# Nanobody edits against ribosomal silencing factor RsfS

The starting design was a nanobody (VHH) modelled against the ribosomal silencing factor RsfS from Clostridia, with its CDRs and part of its framework lying across the target's loops and neighbouring strands. All structures and binding effects here come from computation, not experiment. Both chains are numbered sequentially, without an antibody numbering scheme.

Target: MESNQNLAEEIGRLIDSKKGDDIVILDLRGISSVADYFVIASGNSDRQVVAIADHVEDELAKHGIYSKYKDGMKTGRWVVIDYHDILVHIFHKEERDYYNLERLWNDAKKIVLTVDSKGSIHYN

Starting design: QVQLVESGGGLVQVGGSLRLSCVVSGSIFNLGEMGWYRQAPGKRREMVADIFLPTITYYAGSVKGRFTISRDNAKKTSYLQMNNVKPEDTGVYYCRLIWAGQYWGQGTQVTVSS

Computed backbone of the complex, before any changes:
Amino acid sequence: MESNQNLAEEIGRLIDSKKGDDIVILDLRGISSVADYFVIASGNSDRQVVAIADHVEDELAKHGIYSKYKDGMKTGRWVVIDYHDILVHIFHKEERDYYNLERLWNDAKKIVLTVDSKGSIHYN
Amino acid sequence: QVQLVESGGGLVQVGGSLRLSCVVSGSIFNLGEMGWYRQAPGKRREMVADIFLPTITYYAGSVKGRFTISRDNAKKTSYLQMNNVKPEDTGVYYCRLIWAGQYWGQGTQVTVSS
Repeated sequence: MESNQNLAEEIGRLIDSKKGDDIVILDLRGISSVADYFVIASGNSDRQVVAIADHVEDELAKHGIYSKYKDGMKTGRWVVIDYHDILVHIFHKEERDYYNLERLWNDAKKIVLTVDSKGSIHYN
Repeated sequence: QVQLVESGGGLVQVGGSLRLSCVVSGSIFNLGEMGWYRQAPGKRREMVADIFLPTITYYAGSVKGRFTISRDNAKKTSYLQMNNVKPEDTGVYYCRLIWAGQYWGQGTQVTVSS
């Protein structure tokens, strides 16, 4: 059982519960030394990006999981939350295409995440 | 195409300091993850330090507290500040870039002498 993969998926579920869009998990194991996974998602507004980030942090804190570092909350254009082996990236949709992290790590296995009405995660 | 050139290697005394630089050239924009790896004779290449954003860094346990990685995106340059060097730091130091693939420099020799 991959505990970091399970956490990345739960973060994806939390993002989805706040209506985050285009949720992608990049598997960086064997490629990057800074993280095992990226969780990347979009929000439609700076306020929604901040709300998604707050939700992720609040819910994980209930389980004793705390971020090491966070940036971007003041602008809501690109929020990065560092959970050690997992980096959470919540972009305003306009910034998502400009930085294009998925292209920068194009060797990574890309998992497009879908959460159904029962909260079950499906991969596309 | 994309090329990485290391500089700053050489001979350094135990306890001394050395600063390595890696300049990225070619038609690229917005650098991804940059890092420094090293290889001692007869050993596998090992990660020394990696950086993505200024505060998102990772260090091998053997260099933590002694080495500092940084980057200057305007100059397309990564730096490795090596302080309080030890004989086990001897090796060839390679710059690594993740940008739509993986790129490596040719390496620069660091030799720590007593």

The binder's E33 (CDR1), Y37 (framework) and D50 (CDR2) made hydrogen bonds to the target loop carrying S32 and S33. In CDR2, F52, L53 and I56 covered a largely hydrophobic patch that included target F38, V80 and L87. CDR3 reached target I31 through R96 and I98, and its backbone bonded to target L104 and N106.

Each variant was made from, and compared with, the working design, meaning the best one up to that point.

## A100G

A100G, in CDR3, left predicted affinity about the same. Alanine and glycine made the same backbone-to-backbone hydrogen bond with target L104. That bond needs no side chain, which probably explains why the methyl group was dispensable. The starting design was retained.

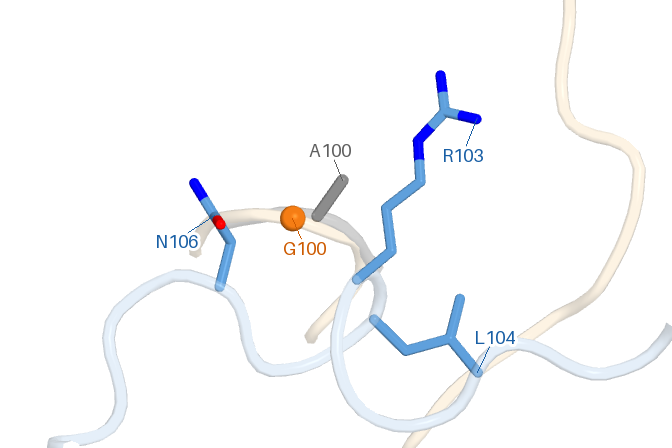
A100G near target R103, L104 and N106, with the old side chain in gray, the new one in orange and target residues in blue. Throughout, dashed lines are the polar contacts of just the one model drawn; the text goes by what most predictions agree on, which may be fewer bonds.

## G32Y+E33T+I98F

Predicted affinity decreased with G32Y+E33T+I98F, and the variant could not be placed reliably on the target. In CDR1, G32 had grazed target L104, and E33 had hydrogen-bonded to target S32 and S33. In CDR3, I98 had rested against target I31 and W105. The added rings may have crowded the interface, or threonine may have been too short for glutamate's bonds; the effects could not be separated.

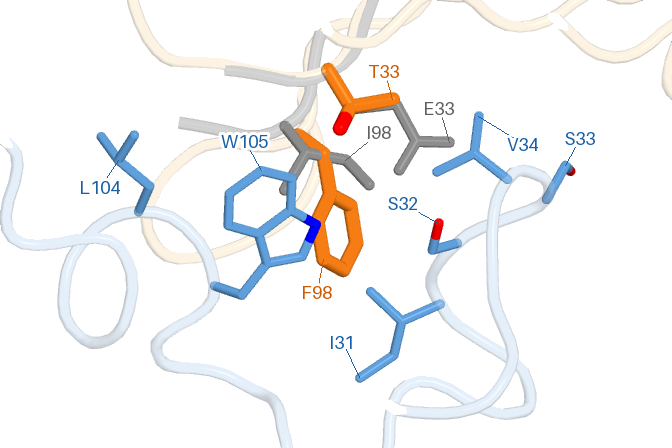
I98F and E33T, laid onto the earlier design's pose, with target I31, S32, S33 and W105.

## R96I

R96I in CDR3 decreased predicted affinity and left the binding position uncertain. Arginine had donated a hydrogen bond to the backbone of target I31. Isoleucine is shorter and its side chain has no donor, so the result suggests that this bond helped anchor the nanobody.

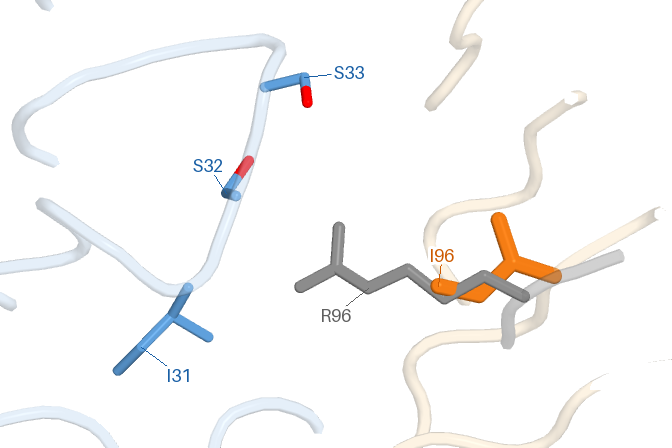
R96I beside target I31, S32 and S33.

## T55F

With T55F in CDR2, predicted affinity increased sharply. Threonine had touched and hydrogen-bonded to target Y69, whereas phenylalanine lay against both Y69 and D71. Elsewhere, binder E33 gained a bond to target W105 and binder I56 reached target V34, while binder Y37 lost its bond to target S33. The ring's broader surface may have helped, as may the adjustments around it. This variant became the working design.

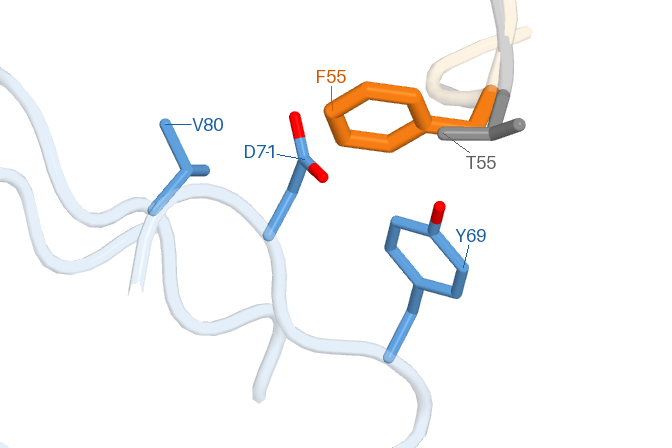
T55F with target Y69, D71 and V80.

## I98V

Shortening a CDR3 side chain with I98V decreased predicted affinity. Isoleucine had spanned target I31 and W105, but valine reached only W105. The bonds from binder E33 to target W105 and from binder G101 to target N106 also disappeared. The missing carbon apparently helped fill the space and steady its surroundings.

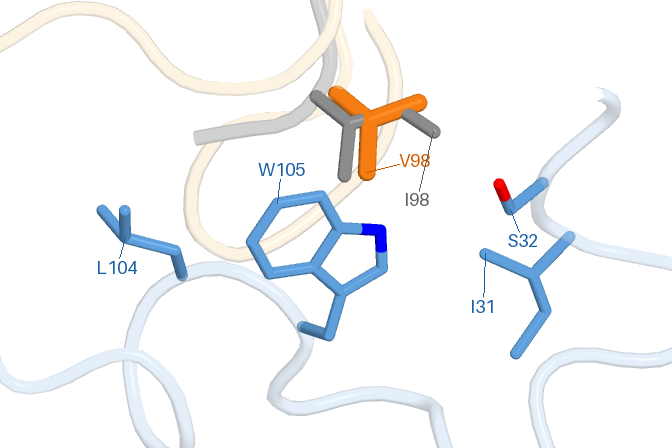
I98V among target I31, S32, L104 and W105.

## F52I+I56L+A100G

F52I+I56L+A100G brought a large decrease in predicted affinity, with no dependable model of the complex. In the working design, F52 had sat against target F38, W78, H89 and W105, and I56 against target V34, D82 and L87. A100G had been neutral in the starting design, so suspicion fell on the CDR2 edits, which reshaped the hydrophobic surface facing the target's strands.

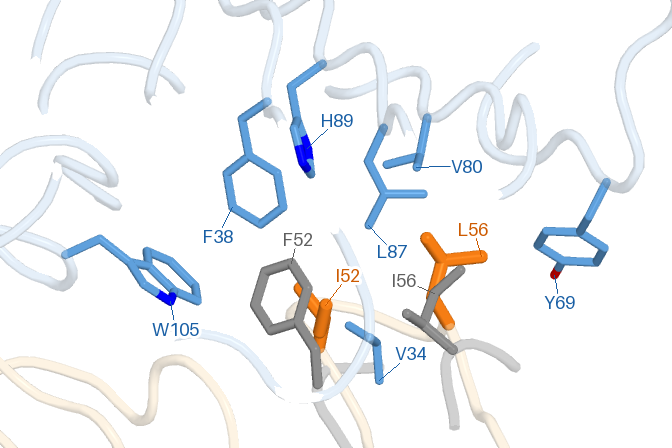
F52I and I56L with target V34, F38, L87, H89 and W105.

## F52I+I56L+I98V

Predicted affinity also decreased steeply for F52I+I56L+I98V, again without a trustworthy placement. The same CDR2 edits were joined by one already unfavorable alone, which had cost the contact with target I31. All the new side chains were hydrophobic, so that property was evidently not enough without a matching shape.

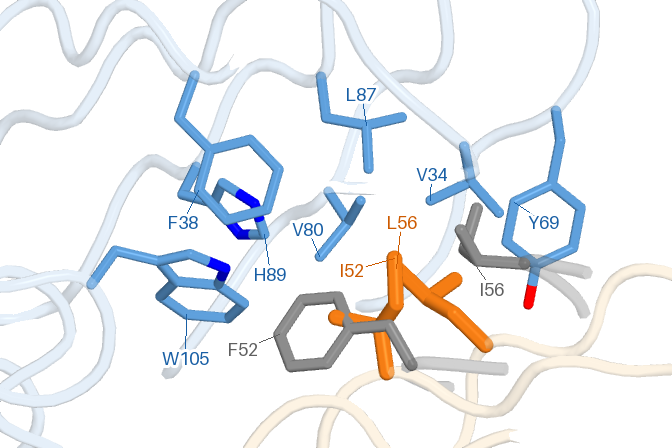
F52I and I56L facing target V34, F38, Y69, L87 and W105.

## G32S

G32S in CDR1 caused a large decrease in predicted affinity, and no convincing binding position emerged. Glycine had only brushed target L104, so contacts did not explain the loss. There may have been no room for a side chain, or the loop may have needed a backbone conformation that glycine adopts most easily.

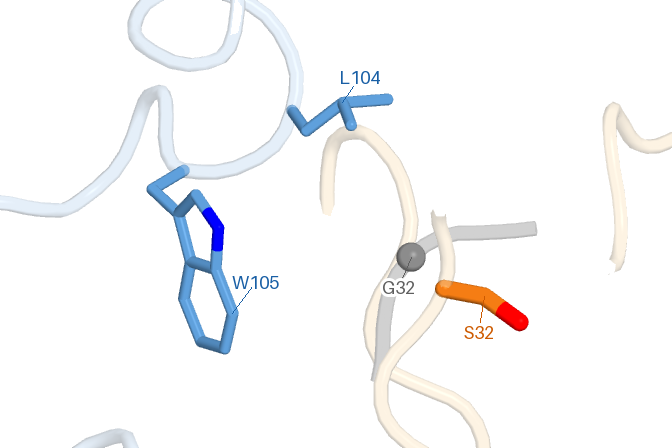
G32S near target L104 and W105.

## N30P

For N30P, also in CDR1, predicted affinity decreased. Asparagine had made faint contact with target Y98, Y99 and L104, and proline kept only the touch on Y98. Binder G101 also lost its backbone bond to target N106. Proline restricts the backbone and may, in this setting, have shifted how the loops met the target.

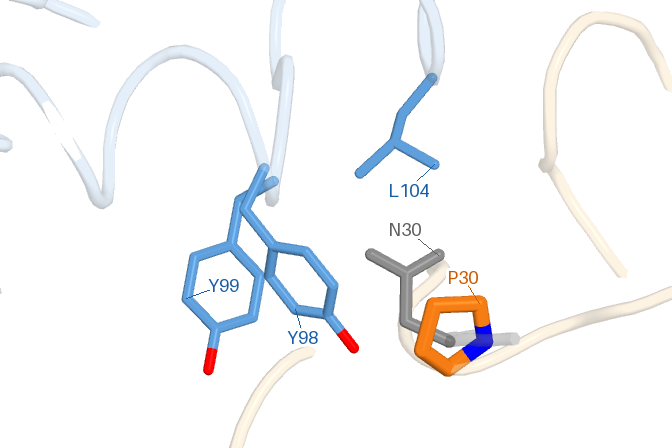
N30P with target Y98, Y99 and L104.

## F29S+G32A+A100V

The combination F29S+G32A+A100V decreased predicted affinity greatly and could not be positioned with confidence. It removed the CDR1 ring that had leaned on target Y98, and put a branched side chain at the CDR3 backbone bond to target L104. It also replaced G32, which had not tolerated serine. Any of these could have contributed.

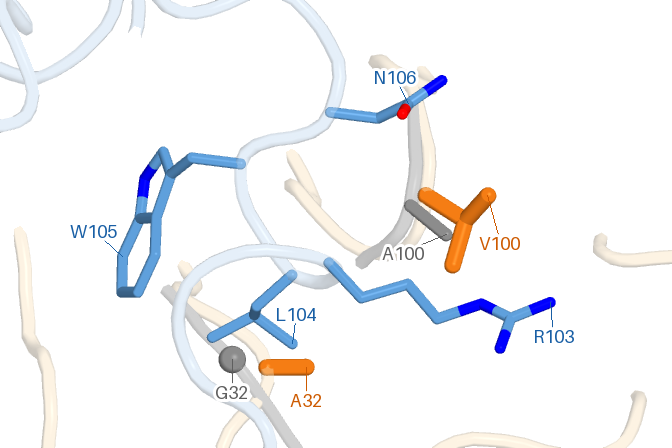
A100V and G32A near target R103, L104, W105 and N106.

## I56L

On its own, I56L decreased predicted affinity. Isoleucine had met target V34, D82 and L87, while leucine kept only L87, and a new contact between binder F55 and target V80 did not compensate. The isomers differ in where they branch, so shape was the likely cause. This edit may account for part of the earlier losses with F52I.

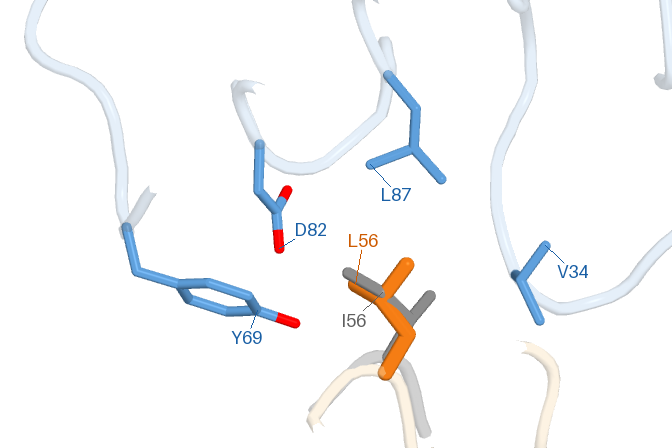
I56L among target V34, Y69, D82 and L87.

## W99G

Removing a CDR3 ring with W99G increased predicted affinity. Tryptophan had pressed against target L104, which glycine hardly reached, but binder F29 gained contacts with target N100, R103 and L104. Losing the bulk may have let CDR1 settle closer to that part of the target. The working design now carried T55F+W99G.

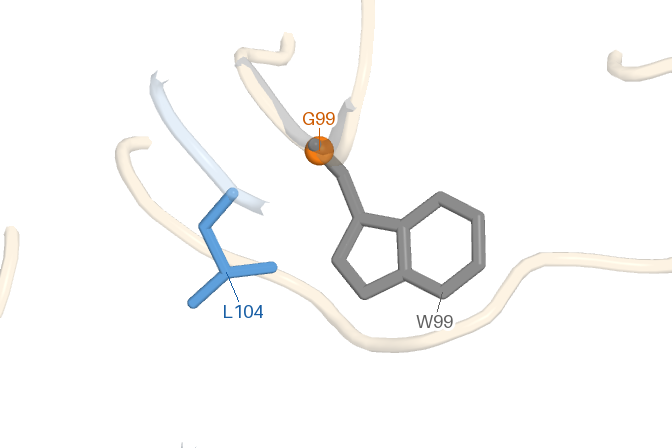
W99G beside target L104.

## F55G+I56L+A100G

Predicted affinity decreased under F55G+I56L+A100G. G55 kept only a trace of the ring's contact with target Y69, and L56 reached Y69, D82 and L87 but lost V34. G100 preserved the backbone bond to target L104 while giving up alanine's contact with R103, and binder Y58 left target S33. Since I56L had been unfavorable alone, the loss could not be pinned on either glycine.

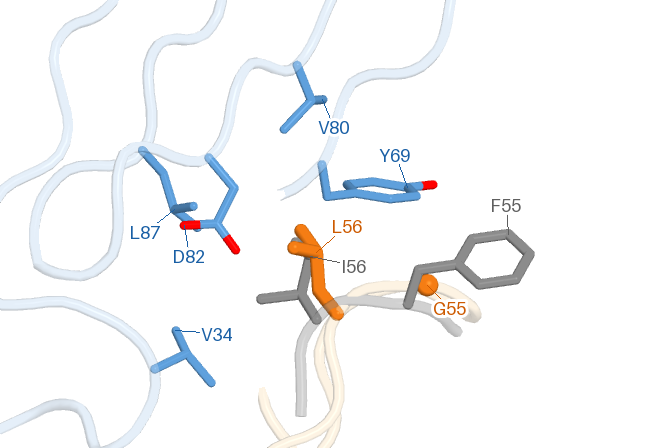
I56L and F55G with target V34, Y69, V80, D82 and L87.

## I56Y

I56Y produced a large decrease in predicted affinity. Tyrosine lay against target Y69, V80 and D82, abandoning V34 and L87, and binder Y58 lost target S33. New hydrogen bonds from binder Y37 to target S33 and from binder Q102 to target D107 did not make up for it, nor did binder F52 touching target H89. The ring probably fitted poorly where a compact aliphatic group had sat.

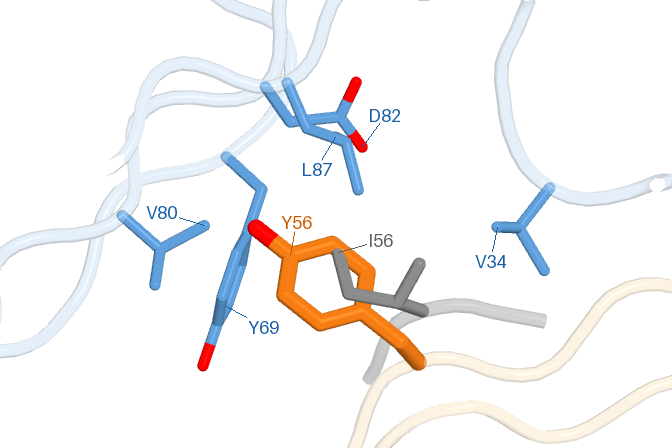
I56Y among target V34, Y69, V80, D82 and L87.

## E33T+D50T+G99D

With E33T+D50T+G99D, predicted affinity decreased markedly and the complex had no reliable arrangement. E33 in CDR1 and D50 in CDR2 had both hydrogen-bonded to the target's S32–S33 loop. Threonine lacks a carboxylate, a good acceptor for serine hydroxyls, and may not have sustained those bonds. The charge added near hydrophobic target L104 by G99D was another possible cause.

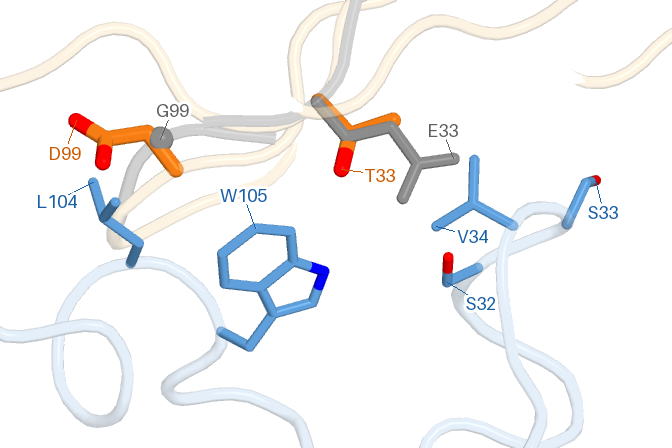
E33T and G99D, laid onto the earlier design's pose, with target S32, S33, L104 and W105.

## N30P+F52I+F55G

N30P+F52I+F55G increased predicted affinity. P30 sat against target L104, which asparagine had only skimmed. I52 kept target W105 and exchanged F38 and W78 for V34 and L87, while G55 had no lasting contact in place of the ring's on target Y69. Binder Y37 bonded to and lay against target S33, and binder D50 reached target V34. Binder F29 lost target N100 and L104, and binder E33 its bond to the backbone of target S33.

Each edit had appeared in an unfavorable variant before, but N30P had then been tried without W99G, and the other two always with I56L. The changes suggest that the interface reseated, with no single edit demonstrably responsible. All three were carried into the working design.

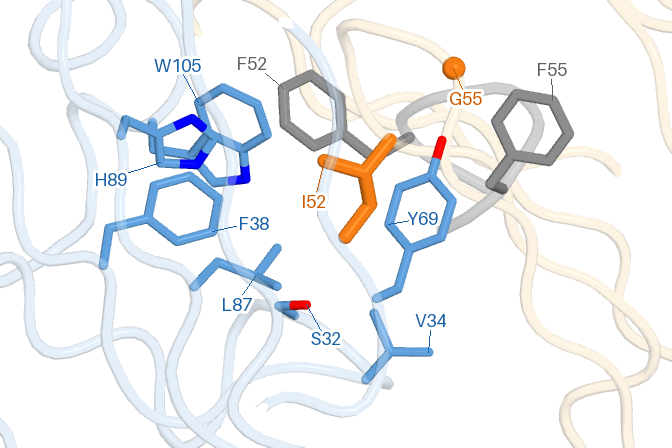
F52I and F55G with target V34, F38, Y69, L87 and W105.

## F29Q+E33L+G99L

A large decrease in predicted affinity followed F29Q+E33L+G99L, leaving the placement unresolved. F29 had rested on target R103, and E33 had hydrogen-bonded to target S32 and W105, which a leucine side chain cannot do. G99L also restored bulk near target L104, where removing it had helped. Their individual shares remained unknown.

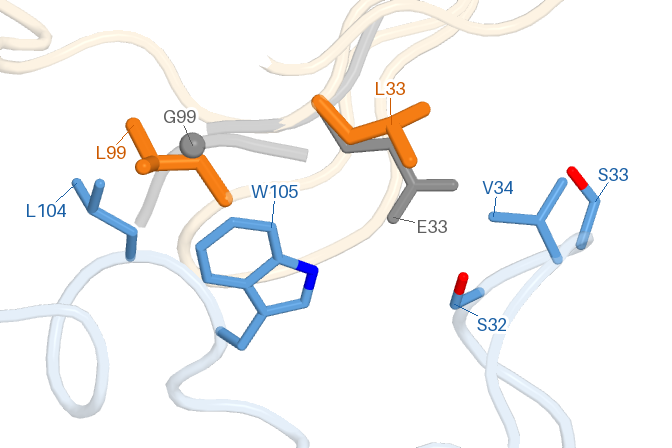
E33L and G99L, laid onto the earlier design's pose, with target S32, S33, L104 and W105.

## E33A+R96G+A100V

E33A+R96G+A100V decreased predicted affinity substantially, and no credible complex was obtained. It removed the side chains that bonded to target S32 and W105 (E33) and to the backbone of target I31 (R96). Losing both polar anchors was a plausible cause, although valine might also have disturbed the backbone bond to target L104.

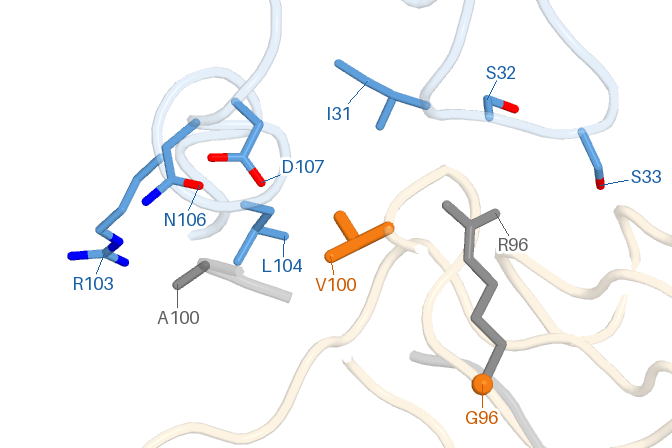
A100V and R96G, laid onto the earlier design's pose, with target I31, S32, L104 and N106.

## I98M

Predicted affinity decreased strongly with I98M. Isoleucine had fitted against target I31 and W105, whereas methionine only skimmed them and S33. Binder E33 traded its bond to target W105 for one to the S33 backbone. Binder F29 and Y37 lost their packing against target R103 and S33 respectively, and new contacts with target F38 and D107 did not compensate. The flexible, unbranched chain seemed to fill this space poorly.

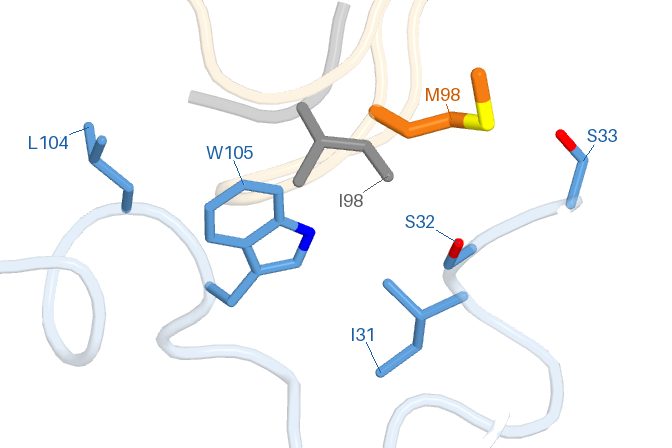
I98M among target I31, S32, S33, L104 and W105.

## Final design

The best design overall carried N30P+F52I+F55G+W99G, with T55F having served as an intermediate step. Its predicted affinity was far higher than that of the starting design, and its interface was modelled with confidence.

Final sequence: QVQLVESGGGLVQVGGSLRLSCVVSGSIFPLGEMGWYRQAPGKRREMVADIILPGITYYAGSVKGRFTISRDNAKKTSYLQMNNVKPEDTGVYYCRLIGAGQYWGQGTQVTVSS

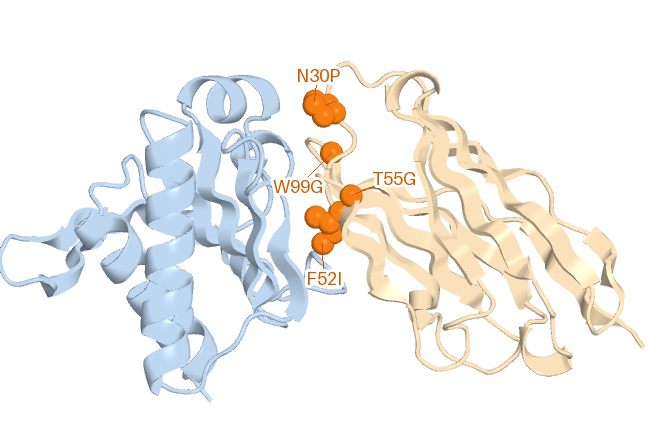
The whole final complex, with the target in pale blue, the binder in pale orange and side chains that differ from the start as orange spheres.

## What the target wants from a binder

The predictions favor polar partners for the target's I31–S33 loop. In the final design, binder R96 bonded to the I31 backbone, E33 to target S32 and W105, and Y37 and D50 to target S33. Every variant replacing R96, E33 or D50 lost predicted affinity, though only R96 was tested alone.

They also favor closely fitting hydrophobic side chains. Isoleucine was preferred to valine or methionine at binder 98, against target I31 and W105, and to leucine or tyrosine at binder 56, near target L87. Binder I52, L53 and P54 covered neighbouring surface, including target V34, W78 and V80. The choices at binder 30, 52 and 55 appeared to depend on one another or on nearby edits, and are best judged in combination.

Near target L104, the predictions favor glycine at binder 32 and 99 and a small residue at 100, with the CDR3 backbone bonding to target L104 and N106. They argue against adding side chains at those glycines, removing the polar anchors, or assuming that similar hydrophobic residues are interchangeable.